Researcher: The target is bacterial 6-carboxy-5,6,7,8-tetrahydropterin synthase: MYELTIKRSFVAKHGLRHYQGGTEPIHEHEWHVWITITGTTLDQSGCLIDFVDLNTWFEQSIADWNGKILNEVPPFDDKTSSPSAENVAKVIYNRLSEVVPNTVVLRQIEVEEEPGCRAAYRGMD

The starting nanobody, numbered sequentially rather than by an antibody scheme, is: QVQLVESGGGLVQAEGSLRLSCLVSGDVSHVLAMGWYRQAPGKQREFVARIVFNGYIDYADSVRGRFTISKDNSKKTLYLQMGSLQPEDTAVYYCRLLASSTYWGQGTQVTVSS

Here is the predicted structure of the unmutated complex.
Amino acid sequence: MYELTIKRSFVAKHGLRHYQGGTEPIHEHEWHVWITITGTTLDQSGCLIDFVDLNTWFEQSIADWNGKILNEVPPFDDKTSSPSAENVAKVIYNRLSEVVPNTVVLRQIEVEEEPGCRAAYRGMD
Amino acid sequence: QVQLVESGGGLVQAEGSLRLSCLVSGDVSHVLAMGWYRQAPGKQREFVARIVFNGYIDYADSVRGRFTISKDNSKKTLYLQMGSLQPEDTAVYYCRLLASSTYWGQGTQVTVSS
Repeated sequence: MYELTIKRSFVAKHGLRHYQGGTEPIHEHEWHVWITITGTTLDQSGCLIDFVDLNTWFEQSIADWNGKILNEVPPFDDKTSSPSAENVAKVIYNRLSEVVPNTVVLRQIEVEEEPGCRAAYRGMD
Repeated sequence: QVQLVESGGGLVQAEGSLRLSCLVSGDVSHVLAMGWYRQAPGKQREFVARIVFNGYIDYADSVRGRFTISKDNSKKTLYLQMGSLQPEDTAVYYCRLLASSTYWGQGTQVTVSS
């Protein structure tokens, strides 16, 4: 069983909903994202997955968020949905798990919006 | 307003065939994947097949070789050709569209008699 992790980032603004009596003021982060993939089969170059493809799948999965205010784009434009690091990780996981090939398993998405504070989502076990 | 409407379900004998259709209405941006899921009574909804935005197609092991997913962009329609049907394929089949939001159809019943 092989495991690999890549790190990507994107820039987006957000404000937590239902925080201290309301939505916090909108502010910007550079969101750091760690993507962990597992699998047993390597390609002819000895790679579990082509990093160019994985980067493309990730970038497409968040293209509607890049440079945006998360509170104003799906799925966080729903006022019952708060764009917390936990929920951002979960949405990325659900999107990316549907685009990676079935020869690998998306094990985890981890995001960091504040330095040193990470939230991870591993899907349903 | 985005809607997915499945059709083509019904009753069929084992080893028979059915073709499901899913019509997408409304404007959808940022499509990542389209696919089929199914849910048998008392079981959790399970993945059947999908087409990813880059053309990659994926099947559940239980249907690989028997089912074929396809789409017609001009008709905004997703298809599932189901062959060699078995009683275990009996379920409500749901169309799914993954975009900026996730959309589901209402489902269409497929019943395979032995």

Modeller: The complexes are modelled, and every binding outcome is a prediction drawn from them, not a measurement.

Researcher: Which way does predicted affinity move with the binder swaps Y56R/S101R?

Modeller: Upward. In CDR2, Y56 rests against the target's loop residue P101. Arginine keeps that contact and adds hydrogen bonds to the backbone of target V99 and V100. In CDR3, S101 only grazes target P74, whereas R101 lies against it and forms a salt bridge with target D77. Binder R96 also settles against target E98. Both arginines plausibly help by reaching new polar partners, though their shares can't be separated. This mutant becomes the parent.

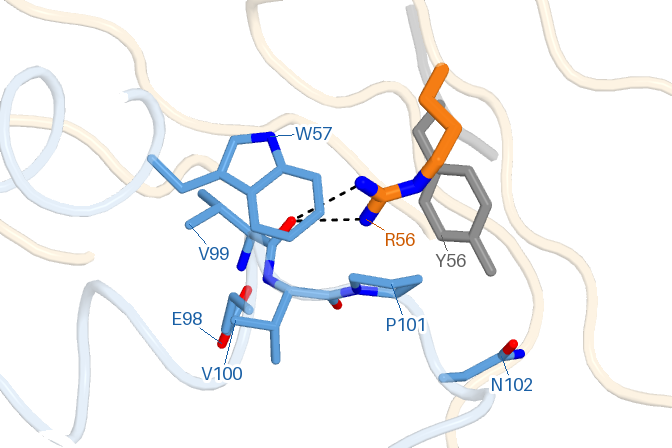
Y56R near target V99, V100 and P101, with the old side chain gray, the new one orange and target residues blue. Dashes in these pictures mark polar contacts in a single prediction; the description keeps to bonds found in a majority of the models.

Researcher: Is R50S/L98I beneficial, detrimental or neutral?

Modeller: Neutral, by prediction, so the parent stays. In CDR2, R50 touches target E98 and hydrogen-bonds to its backbone; serine does neither. In CDR3, isoleucine keeps L98's contact with target E98 but loses R95. Elsewhere, binder H30 lets go of target Q60 and binder R96 loses some packing, while binder V31, L32 and F53 gain contacts that may compensate.

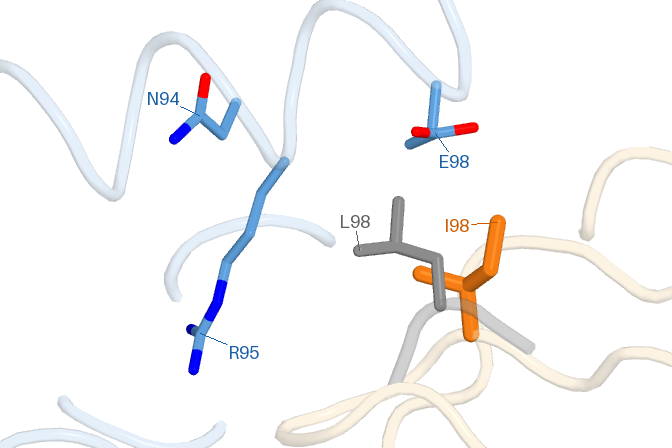
L98I beside target N94, R95 and E98.

Researcher: Is H30Y/R96K an improvement or a regression?

Modeller: Neither; its computed binding is on par with the parent, which we keep. In CDR1, tyrosine retains H30's contacts with the target's helical A63 and D64 but loses Q60, including a backbone hydrogen bond. In CDR3, lysine preserves R96's salt bridge to target E98 without the packing, suggesting that charge is what counts there.

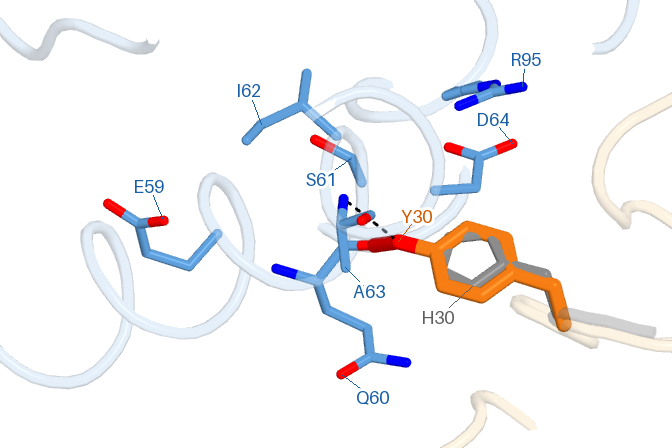
H30Y with target Q60, A63 and D64.

Researcher: Would replacing the parent with R50T/R101I improve our hit?

Modeller: No, it's a predicted setback. Threonine gives up R50's hold on target E98. Isoleucine touches target P75 in place of P74 and cannot form the salt bridge with D77. Since an earlier mutant tolerates losing R50, the missing charge at binder position 101 is the likelier cause.

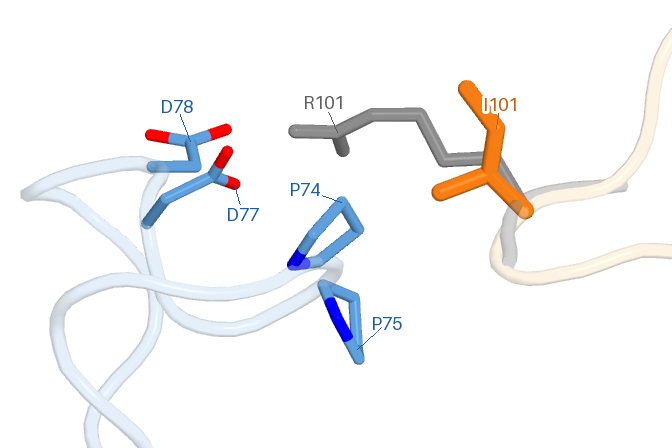
R101I near target P74, P75 and D77.

Researcher: If L32F/L98E were built, would it beat the parent?

Modeller: Probably not; it's expected to fall far short. In the parent, L32 of CDR1 nestles against target Q60, S61 and R95, and binder L98 against target R95 and E98. The mutant can't be placed reliably, so its contacts are unknown. Phenylalanine may crowd those helical residues, and the binder's new glutamate may repel the target's E98.

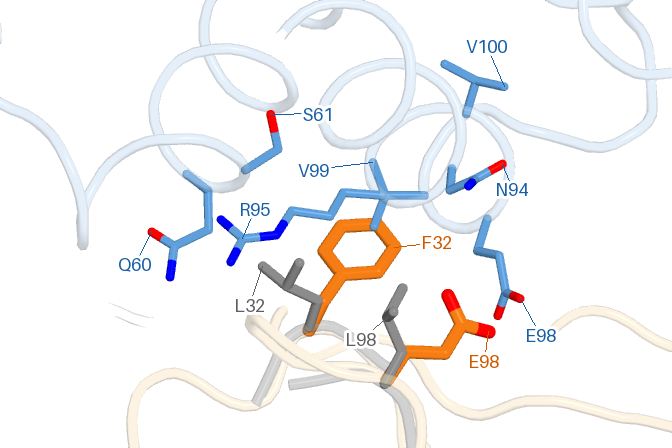
L32F/L98E laid onto the parent's pose, near target Q60, S61, R95 and E98.

Researcher: Would R50F/D58G bind less well than the parent?

Modeller: Yes, far less well in the prediction. Neither new CDR2 residue keeps a stable contact, so R50's bond to target E98 goes, along with D58's faint touch on target N102. Contacts shift elsewhere too, with binder F53 gaining target T56 but losing V99. An aromatic ring may fit poorly at position 50, or glycine may loosen the CDR.

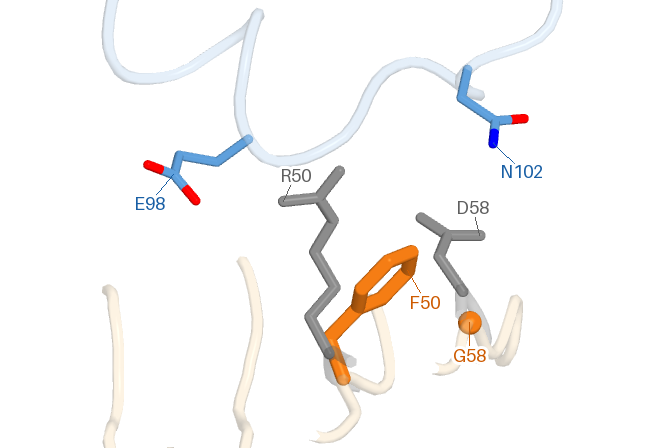
R50F/D58G with target E98 and N102.

Researcher: Where does affinity go with L32Y/R101L?

Modeller: Sharply downward, as modelled, with no dependable arrangement on the target. Leucine cannot reproduce R101's salt bridge to target D77, and tyrosine brings a large ring to where L32 meets target Q60, S61 and R95. The drop exceeds that of R50T/R101I, which also removes the bridge, so I suspect the swap at 32 adds harm.

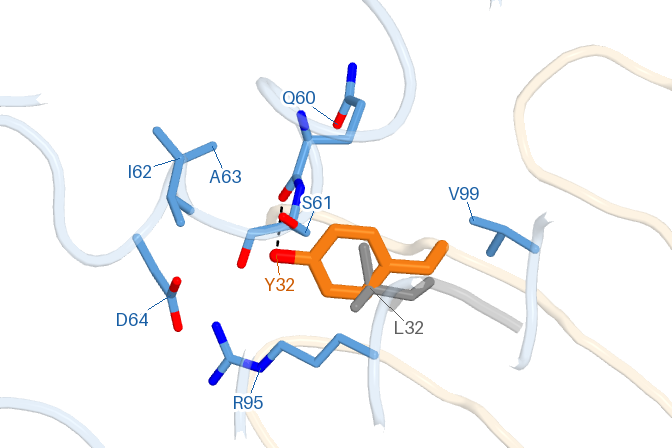
L32Y among target Q60, S61, R95 and V99.

Researcher: Choose a label for R56V/R96Y: beneficial, detrimental or neutral.

Modeller: Detrimental to predicted binding. Valine loses R56's contacts with target V99, V100 and P101; its short side chain has no hydrogen bond donor. Y96 still touches target E98, but a hydrogen bond replaces the salt bridge. Binder H30 also loses target Q60. The loss of either arginine could account for the decline.

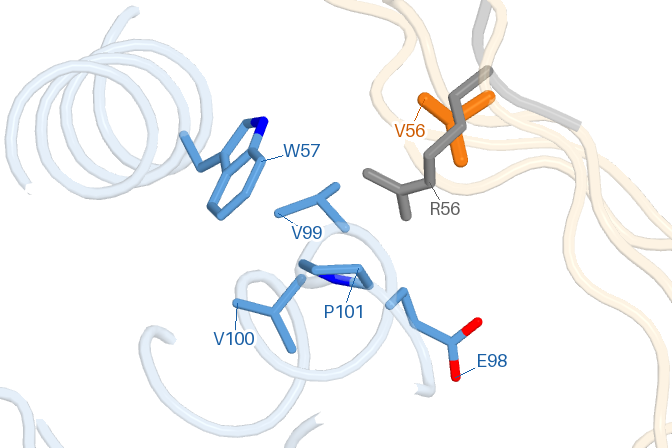
R56V near target V99, V100 and P101.

Researcher: Does R50Y/Y59A improve on the parent or regress?

Modeller: It's a computed regression. Tyrosine only skims target E98 and V100, without R50's backbone hydrogen bond, and alanine removes Y59's marginal contact with target N102. The surrounding contacts shift as in R50F/D58G, including binder F53 leaving target V99. That contact survives in the R50S mutant, hinting that a ring at 50 disturbs CDR2 more than a small residue does.

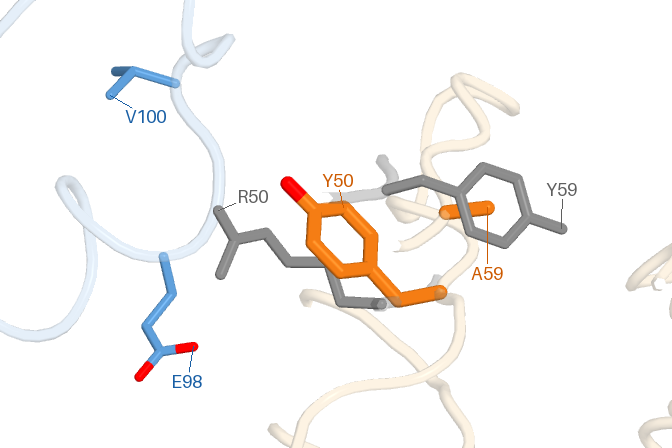
R50Y/Y59A with target E98 and V100.

Researcher: Would trading the parent for H30L/F53Q give us a better hit?

Modeller: No, the prediction is a setback. Of H30's target partners, Q60, A63 and D64, leucine keeps only D64. In CDR2, F53 covers target W57, Q60 and V99, while glutamine merely brushes Q60. Uncovering that largely hydrophobic patch is a plausible cost, though both swaps shed contacts.

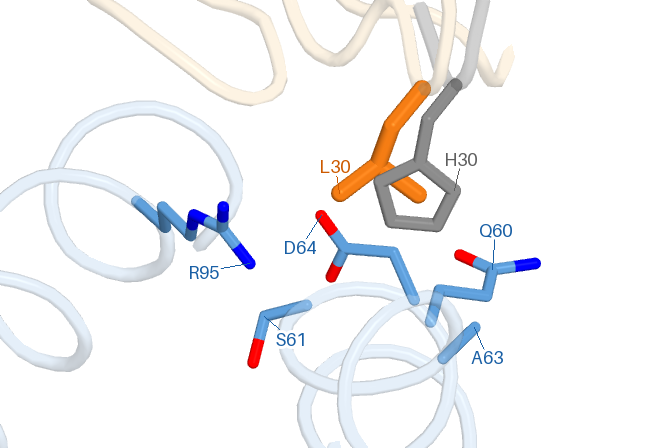
H30L beside target Q60, A63 and D64.

Researcher: Assuming H30N/R101S were made, would it outdo the parent?

Modeller: Probably not; its modelled binding falls short. Asparagine loses some of H30's packing but hydrogen-bonds to target Q60 and D64. Serine hardly reaches target P74 and forfeits the D77 salt bridge, and binder R50 also comes away from target E98. Again, a decline accompanies the removal of R101.

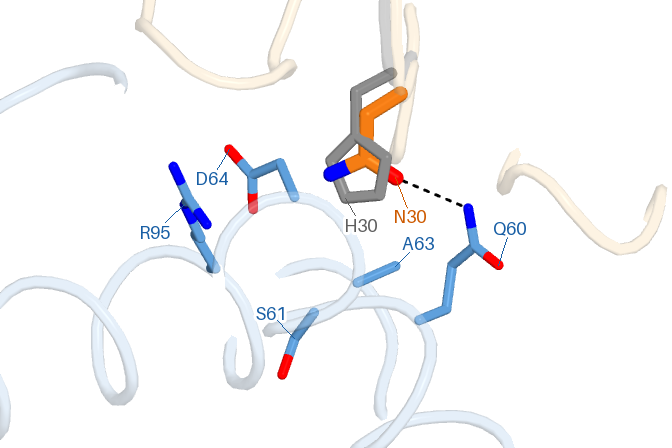
H30N beside target Q60, A63 and D64.

Researcher: Would V52I/S100Y bind more weakly than the parent?

Modeller: Yes, it's predicted to be much weaker, and its position on the target is uncertain. In the parent, V52 of CDR2 touches target V99. S100 of CDR3 sits against target P74 and hydrogen-bonds to D64 and, through its own backbone, to R95. Tyrosine may not fit that small polar site, although isoleucine's part isn't isolated.

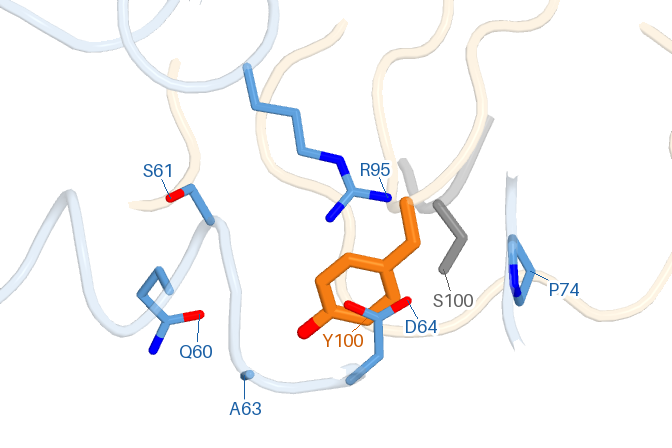
S100Y among target D64, P74 and R95.

Researcher: In which direction does L32V/R56G move affinity?

Modeller: Steeply downward in the prediction, and no reliable complex emerges. Glycine removes the side chain that bonds to the backbone of target V99 and V100, and valine may be too short to fill L32's place against target Q60, S61 and R95. Neither swap is kept.

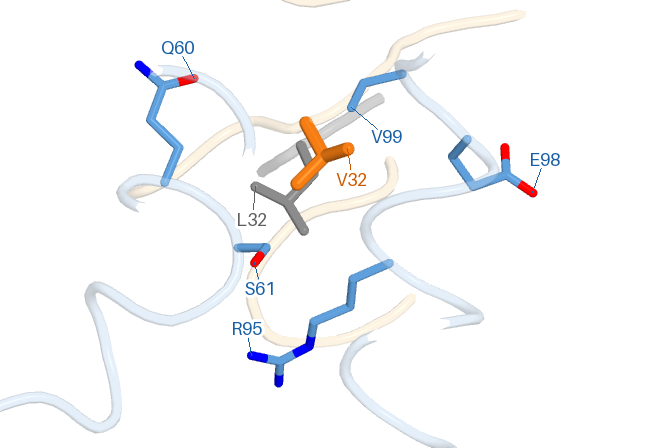
L32V near target Q60, S61 and R95.

Researcher: How would you label N54D/T102D: beneficial, detrimental or neutral?

Modeller: Beneficial, by prediction. In CDR2, N54 scarcely meets target W57, whereas aspartate forms a hydrogen bond with it, presumably accepting from the indole NH. Binder position 102, in CDR3, has no lasting contact before or after. The new bond is the visible explanation, but an indirect effect of T102D remains possible. Both swaps join Y56R/S101R in the parent.

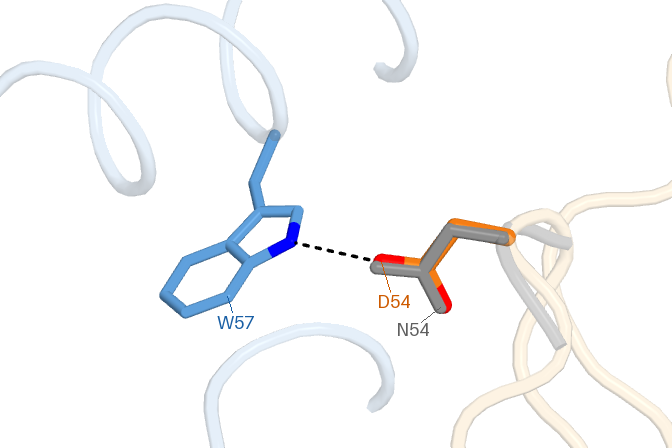
N54D beside target W57.

Researcher: Is H30Y/V52W an improvement or a regression over that parent?

Modeller: A large predicted regression, with no trustworthy placement. The parent's H30 meets target Q60, A63 and D64, and its V52 meets target V99. Because H30Y is tolerated alongside R96K, suspicion falls on tryptophan, whose particular shape may not suit the space beside target V99.

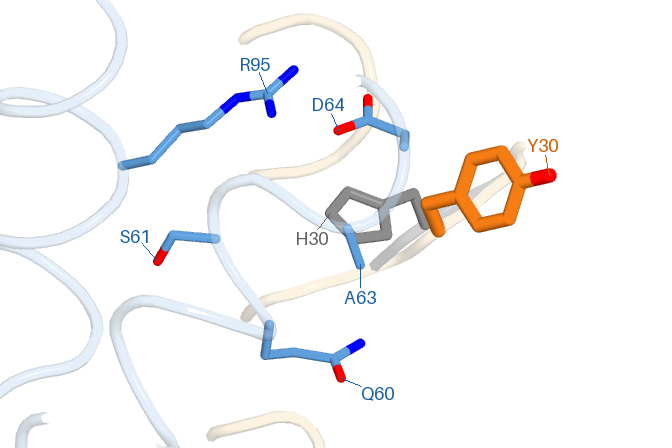
H30Y laid onto the parent's pose, near target Q60, A63 and D64.

Researcher: Would moving to A33V/V52F improve our hit?

Modeller: Yes, it's a predicted improvement, and both swaps are kept. Binder position 33, in CDR1, still only grazes target E98, and F52 rests on target V99 as valine does. Binder V31 gains a backbone hydrogen bond to target Q60, L32 reaches target V99, and F53 reaches target T56. Meanwhile binder H30 loses target Q60, and binder Y37 loses a hydrogen bond to target E98. Similar shifts occur in mutants that fare no better than their parent, so the contacts don't fully explain the gain.

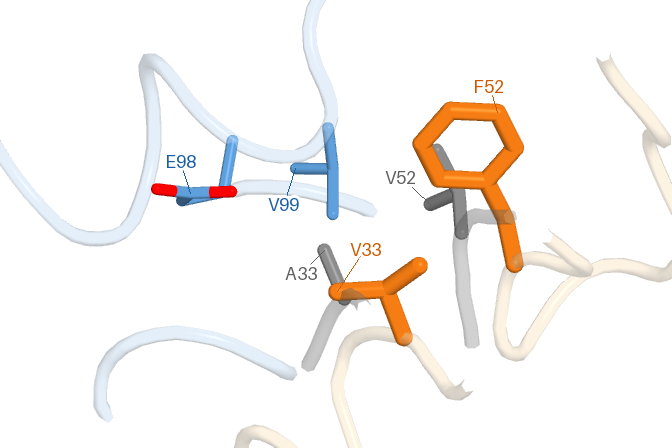
A33V/V52F with target E98 and V99.

Researcher: If V31L/F53E were built, would it beat this parent?

Modeller: Probably not; computed binding falls far short, and no convincing complex emerges. V31 bonds to target Q60 through its backbone, which leucine could in principle preserve. Glutamate, however, puts a charge where F53 covers target T56, W57, Q60 and V99. That seems the likelier problem, consistent with the F53Q mutant.

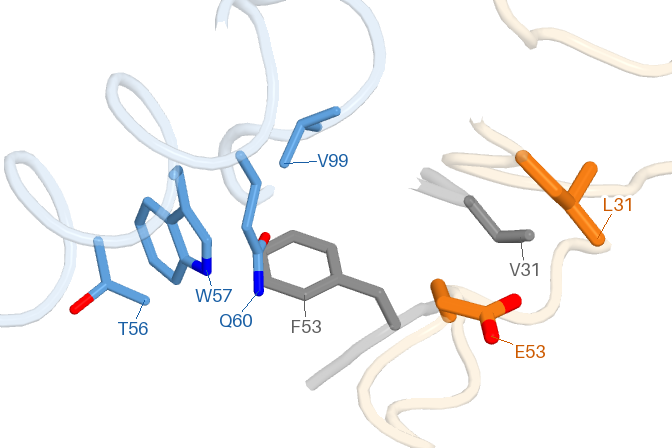
V31L/F53E near target T56, W57, Q60 and V99.

Researcher: Which design is best overall?

Modeller: The one carrying A33V/V52F/N54D/Y56R/S101R/T102D, which has a confidently modelled interface and is predicted to bind far better than the start: QVQLVESGGGLVQAEGSLRLSCLVSGDVSHVLVMGWYRQAPGKQREFVARIFFDGRIDYADSVRGRFTISKDNSKKTLYLQMGSLQPEDTAVYYCRLLASRDYWGQGTQVTVSS

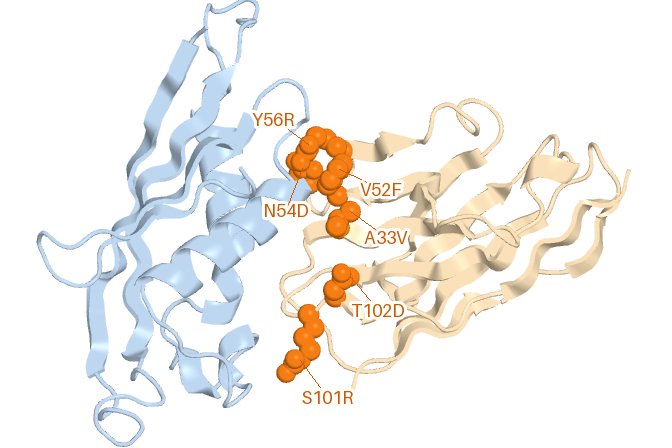
The final complex, with the target pale blue, the binder pale orange and side chains that differ from the start as orange spheres.

Researcher: What does this target want from a binder?

Modeller: The swaps come in pairs, so individual preferences are inferences. The predictions favor a hydrophobic centre, with binder L32, F52 and F53 gathered around target V99 and the helix bearing W57 and Q60. Around it they favor matched polar groups: binder D54 for target W57, R56 for the target backbone at V99, a positive residue at 96 for target E98, a small S100 for target D64, and R101 for target D77.

Binder positions 30 and 50 allow some variation, and 98 accepts leucine or isoleucine. The predictions disfavor mutants with aromatics at 32 or 50, valine at 32, tryptophan at 52, polar residues at 53, glutamate at 98 or tyrosine at 100, and those that give up the arginine at 56 or 101.